Student: The target is an HTH lysR-type domain-containing protein from Bacteroidota.

Target sequence: MLVTLRQLQYVIAVAETGSFSKAADLCSAEQSTVSQQVKAMEDRLGKSLFDRSKQPIIATEEGIIVVRQAREIVEKVEDMLKPFKKNPGA

Starting binder: DEVEELIEKLLNADVDEMRDIIERYVRRIRRSGSASNPRDRLLAYVLYKVYYIYKEFVNFVFKILNQ

Predicted complex (target, then binder):
Amino acid sequence: MLVTLRQLQYVIAVAETGSFSKAADLCSAEQSTVSQQVKAMEDRLGKSLFDRSKQPIIATEEGIIVVRQAREIVEKVEDMLKPFKKNPGA
Amino acid sequence: DEVEELIEKLLNADVDEMRDIIERYVRRIRRSGSASNPRDRLLAYVLYKVYYIYKEFVNFVFKILNQ
């Protein structure tokens, strides 16, 4: 499995919050799930998207580019799917 | 709720899995006679648009790997 929209949602949340814990709260997920999924995406891309040695956590140069595109795509997809969803928390 | 389950599967799928999920959904609604239902047709159209947008993003990410 290469890259998923769920992993993009996690990556965006980490970039916005600077924290895997806060990103997990935003996504209504466990921190371990968010951390593992972001690492899986990084491993498959062969690039680190985040510098974990910083506090708050910041995106790498590659991460900034990927996050920018991911925001556009995730927002567009969410807007297109919203009329078909009945659960506001999804 | 079948539609919400479908969307959840798509969010957790890679590009090849996403295409397969959508094609199975389309085939199922055609077999059930639901293909003339405007909501089912609109959802199918929207899911294919999601697939193509997502596929373009995956191609973008691949370019990053080749820099």

Tutor: Every structure and binding outcome here is a prediction, with no laboratory measurement behind it.

Student: What happens with L43V and L65P in the binder's third helix?

Tutor: The modelled interface deteriorates, so the starting design remains the parent. Val43 keeps the contact with the target's Phe84, but where Leu65 lay against target Leu45 and Lys47, proline only grazes Lys47 and Glu62. Proline also disfavors helices, making it the likelier cause, though the mutations are not separated.

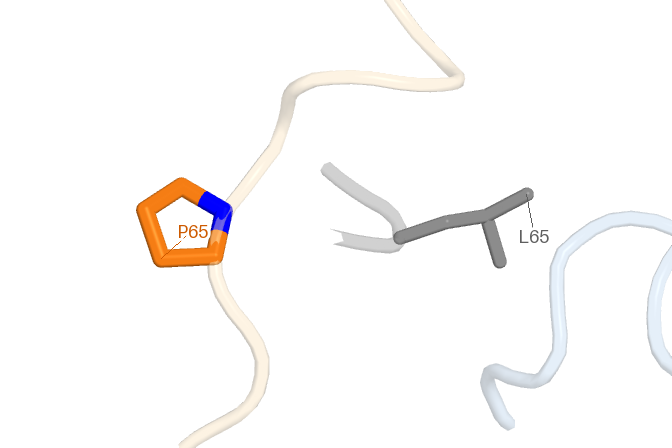
L65P is shown with the old binder laid onto the new pose, old side chain gray and new orange; target residues, blue in close-ups, are too distant to be drawn. These views use one predicted model apiece and draw its polar contacts as dashes; some don't hold up in repeat predictions, and the text doesn't count them.

Student: What about L47W, in the same helix?

Tutor: Predicted binding is much weaker, and the mutation is dropped. Leu47 only brushes the target's Leu81, whereas tryptophan presses against it. Meanwhile, binder Val50 loses Leu81 and binder Lys49 loses target Met80, suggesting that the bulky ring disturbs its neighbors' fit.

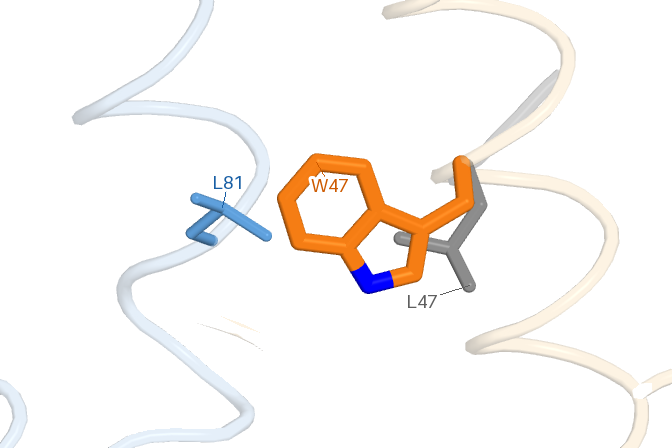
L47W is shown beside target Leu81.

Student: And L11F, in the first helix?

Tutor: The modelled interface improves, and this variant becomes the parent. Phenylalanine keeps leucine's backbone hydrogen bonds and packing with target Leu5 and Arg6, while also reaching Gln9 and Val77. The ring plausibly covers this partly nonpolar surface more fully. Binder Asn12 and Arg39 also gain hydrogen bonds, to target Arg6 and the Phe84 backbone respectively.

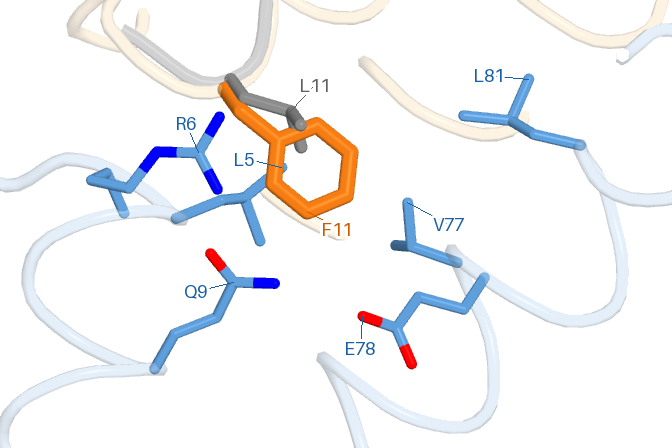
L11F is shown among target Leu5, Arg6, Gln9 and Val77.

Student: How does F11I fare together with L47Y?

Tutor: It is far less likely to bind, by the model, so the parent stays. Ile11 keeps the backbone hydrogen bonds but gives up the target's Gln9 and Val77. Tyr47 leans on target Leu81, and binder Val50 loses target Met80. This echoes the trouble with tryptophan at 47, although either mutation could contribute.

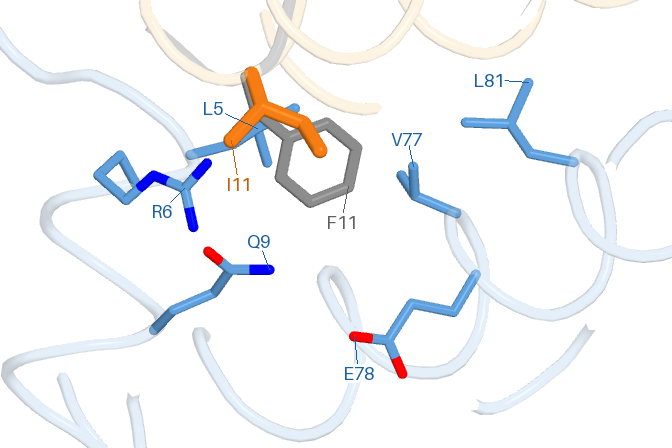
F11I is shown near target Leu5, Arg6, Gln9 and Val77.

Student: What do E8Q and Y54F do?

Tutor: Predicted binding is stronger, and both pass into the new parent. Gln8 trades a salt bridge with target Arg6 for a hydrogen bond. Phe54 gives up tyrosine's hydrogen bonds to the backbone of target Val3 and Thr4, and nestles against Val3, Thr4 and Leu5. Elsewhere, binder Asp1 gains a salt bridge to target Lys86, and Phe11 reaches target Leu81. This comparison alone cannot divide the credit.

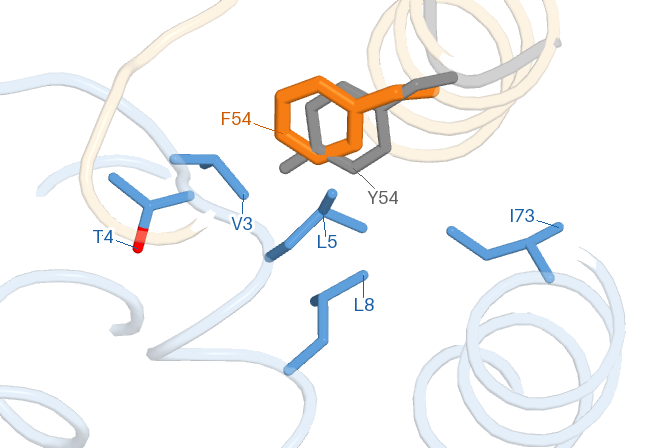
Y54F is shown beside target Val3, Thr4 and Leu5.

Student: Does I53L matter?

Tutor: The modelled interface is about as good, and the parent is kept. Leucine retains target Ile73 and Met80 but loses Lys76, and binder Asp1's salt bridge goes. Either hydrophobic shape seems adequate here.

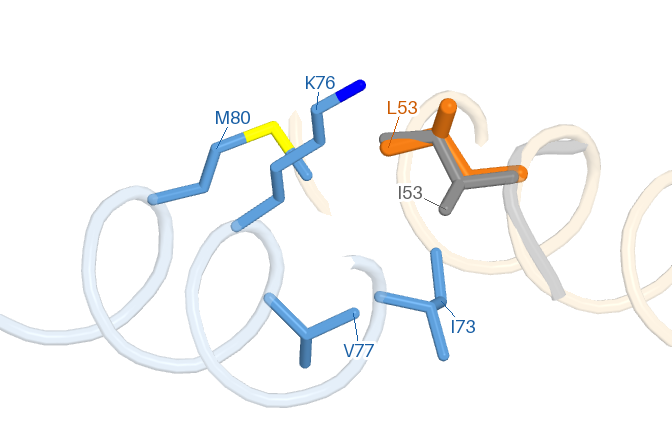
I53L is shown with target Ile73, Lys76 and Met80.

Student: What about Q8D with V50I?

Tutor: Predicted binding hardly shifts, so neither is adopted. Asp8 forms a salt bridge with target Arg6 in place of the hydrogen bond. The larger Ile50 adds target Met80 to valine's partners, Val77 and Leu81.

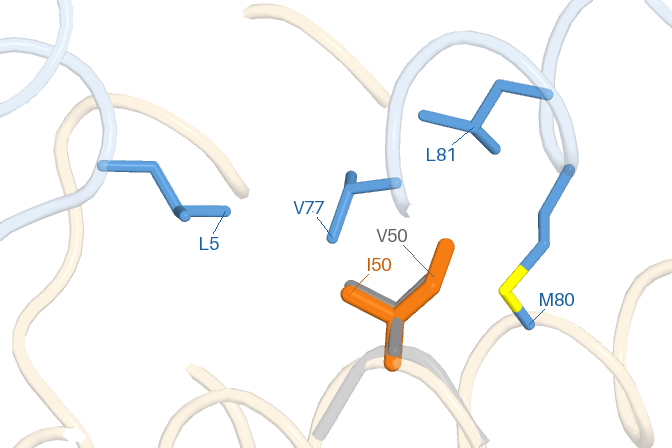
V50I is shown against target Val77, Met80 and Leu81.

Student: And V50I alone?

Tutor: The variant is about as likely to bind as the parent, by the model, and is set aside. Isoleucine again reaches target Met80, while binder Asp1 loses its packing with target Lys86. An extra contact need not bring a net gain.

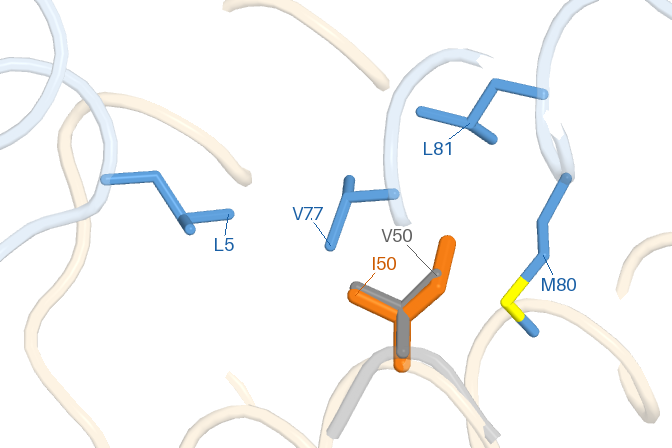
V50I alone is shown beside target Val77, Met80 and Leu81.

Student: What comes of F62E and L65F, near the binder's C-terminus?

Tutor: Predicted binding stays level, and the parent stands. Glu62 abandons phenylalanine's contacts with target Val3, Arg44 and Leu45 and meets Met1 instead. Phe65 adds target Val66 to leucine's partners, Leu45, Lys47 and Glu62. A gain could be masking a loss.

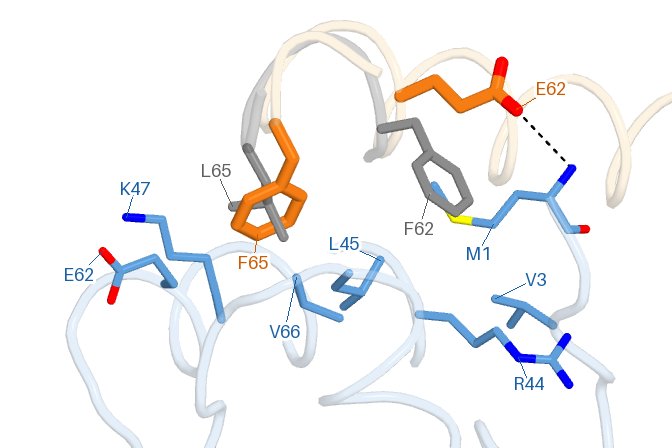
L65F and F62E are shown near target Met1, Leu45, Lys47 and Val66.

Student: What does L65F do by itself?

Tutor: The modelled interface neither improves nor deteriorates appreciably, so Leu65 stays. The ring again reaches target Val66. With no benefit evident, it probably was not offsetting a penalty from F62E.

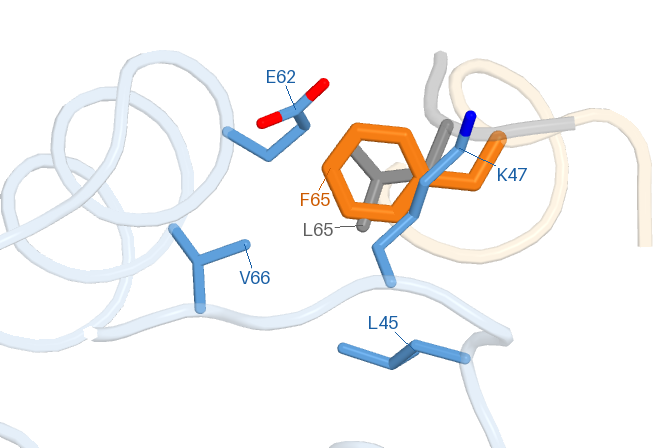
L65F is shown with target Leu45, Lys47, Glu62 and Val66.

Student: How about L42M with V50S?

Tutor: Predicted binding is much the same, and the parent is retained. Met42 touches target Phe84 as leucine does. The small, polar Ser50 keeps target Val77 but loses Leu81, which binder Val46 now contacts, perhaps compensating.

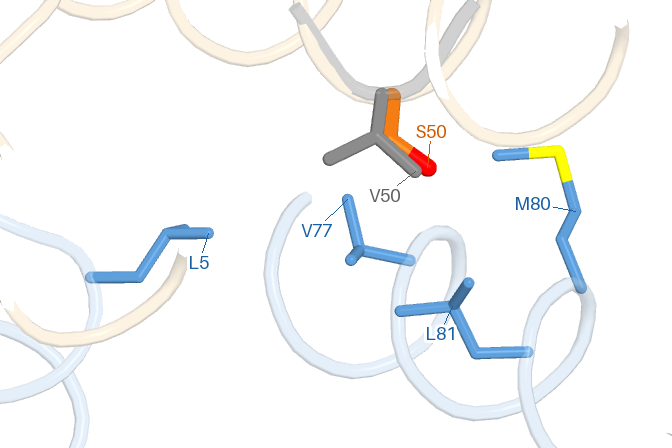
V50S is shown near target Val77 and Leu81.

Student: And E4D, in the first helix?

Tutor: By the model, binding is about equally likely, so it is not kept. Glu4 scarcely reaches target Lys85, while aspartate contacts Lys85 and Lys86 and hydrogen-bonds to the backbone of Lys86 and Asn87. Binder Gln8 loses its bond to target Arg6, possibly cancelling any gain.

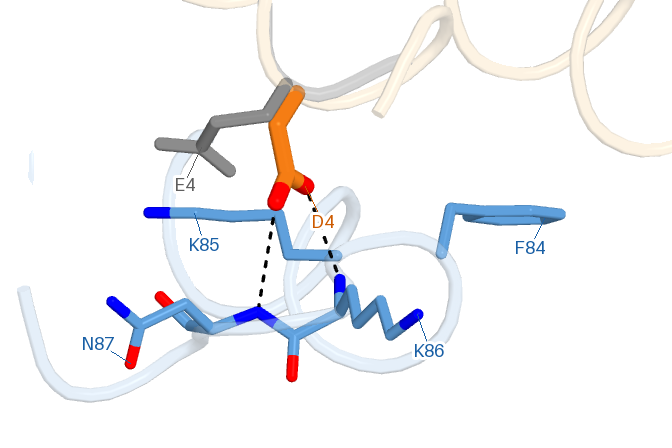
E4D is shown beside target Lys85, Lys86 and Asn87.

Student: What does K49R bring?

Tutor: Predicted binding is essentially unchanged, as is the parent. Both side chains rest against target Met80, presumably through their long hydrocarbon stems, so the kind of charged tip seems unimportant.

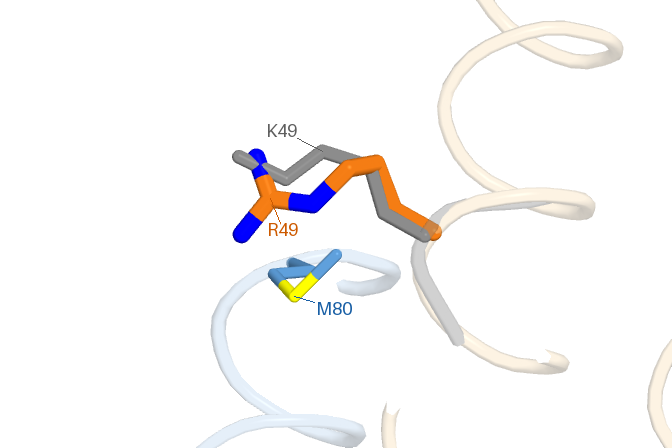
K49R is shown next to target Met80.

Student: What about F54W?

Tutor: The modelled interface deteriorates, and Phe54 stays. Tryptophan keeps target Val3, Thr4 and Leu5 and adds Leu8, but binder Met18 loses target Leu5 and binder Val58 loses target Val3. The larger ring may crowd this site at its neighbors' expense.

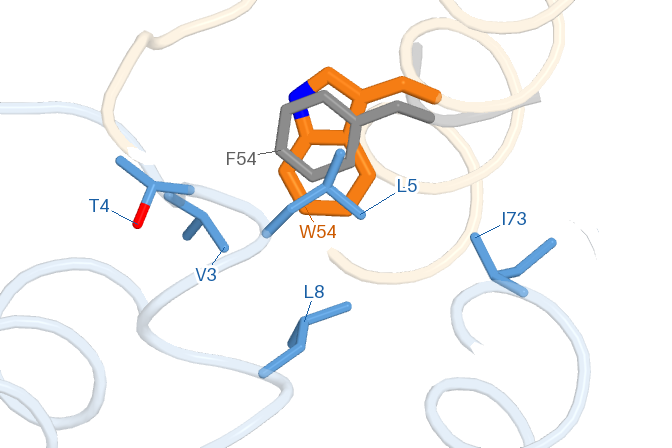
F54W is shown among target Val3, Thr4, Leu5 and Leu8.

Student: How do V50M and F62A fare?

Tutor: Predicted binding is comparable to the parent's, and neither carries forward. Met50 keeps target Val77 and exchanges Leu81 for Leu5. Ala62 sheds the ring's contacts and only skims target Met1. The contacts do not explain why these losses cost so little.

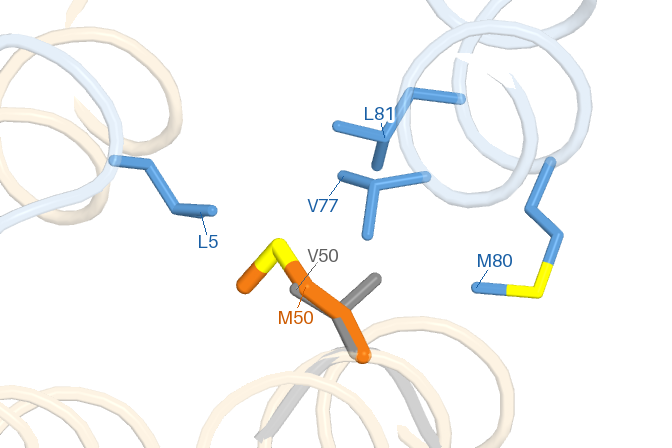
V50M is shown near target Leu5, Val77 and Leu81.

Student: And V3Y with F11M?

Tutor: The modelled interface holds steady, leaving the parent in place. Tyr3 meets target Phe84 as valine does. Met11 retains the backbone hydrogen bonds and packing with target Leu5 and Gln9, but no longer packs with Arg6, Val77 or Leu81. A ring at 11 thus appears dispensable, at least alongside Tyr3.

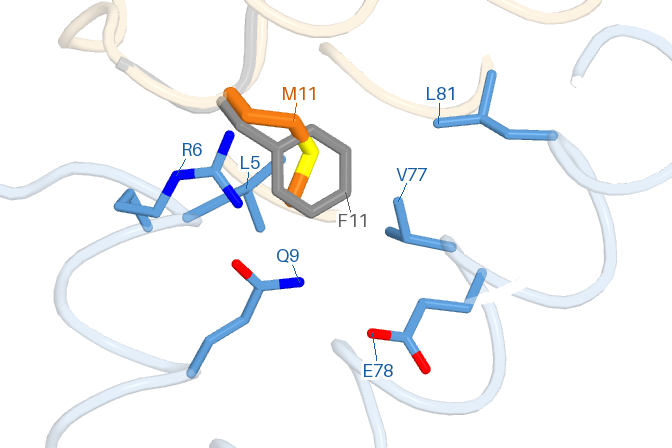
F11M is shown near target Leu5, Arg6 and Gln9.

Student: What happens with Q8E, which restores the original residue?

Tutor: Predicted binding barely moves, so Gln8 remains. Glutamate recovers the salt bridge to target Arg6, while binder Asp1 loses target Lys86. Since undoing E8Q costs so little, Y54F probably drove that pair's improvement, perhaps because a ring without a hydroxyl suits the nonpolar Val3 and Leu5 of the target.

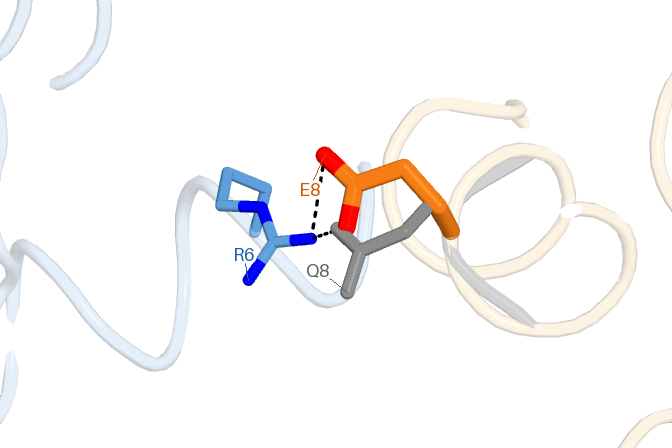
Q8E is shown with target Arg6.

Student: What about I7L with F62M?

Tutor: The model finds binding about as likely as before, and the parent stays. Leu7 preserves isoleucine's contacts with target Leu81 and Lys85. Met62 keeps target Leu45 but loses Val3 and Arg44, again suggesting that position 62 is tolerant.

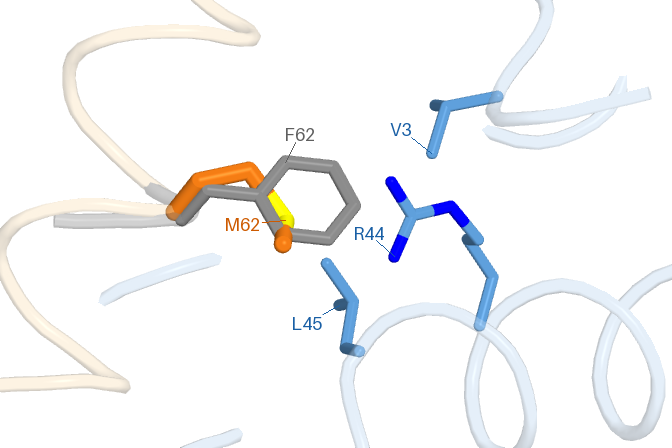
F62M is shown near target Val3, Arg44 and Leu45.

Student: Which design comes out best overall?

Tutor: The one carrying E8Q, L11F and Y54F. Its predicted binding is much stronger than the starting design's, and its interface is modelled with confidence.

Final binder: DEVEELIQKLFNADVDEMRDIIERYVRRIRRSGSASNPRDRLLAYVLYKVYYIFKEFVNFVFKILNQ

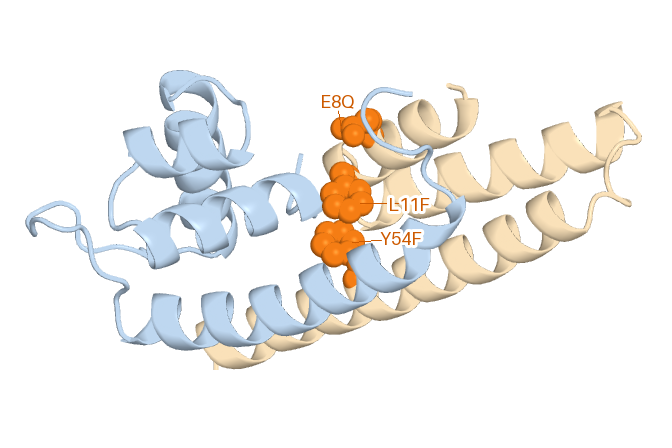
The whole final complex is shown with the target pale blue, the binder pale orange and the mutated side chains as orange spheres.

Student: So what does this target want from a binder?

Tutor: The predictions favor a long hydrophobic face on the binder's third helix. Leu42, Leu43 and Val46 gather around target Phe84, while Val50 and Ile53 cover the stretch from target Ile73 to Leu81. Phe57 meets target Leu8, Gln69, Ala70 and Ile73, and Val61 and Leu65 reach target Leu45. Binder positions 46, 57 and 61 are never mutated, so their preferences remain untested.

The clearest predicted gains come from phenylalanine at binder positions 11 and 54, both beside target Leu5. Position 11 also hydrogen-bonds to the target's backbone and may accept methionine, whereas 54 favors phenylalanine over tryptophan and apparently over tyrosine. At position 8, an amide or an acid can partner target Arg6, and positions 50 and 62 tolerate varied side chains.

The predictions argue against large aromatics at 47, tryptophan at 54 and, less certainly, proline at 65. They favor side chains that fill the available space without displacing their neighbors.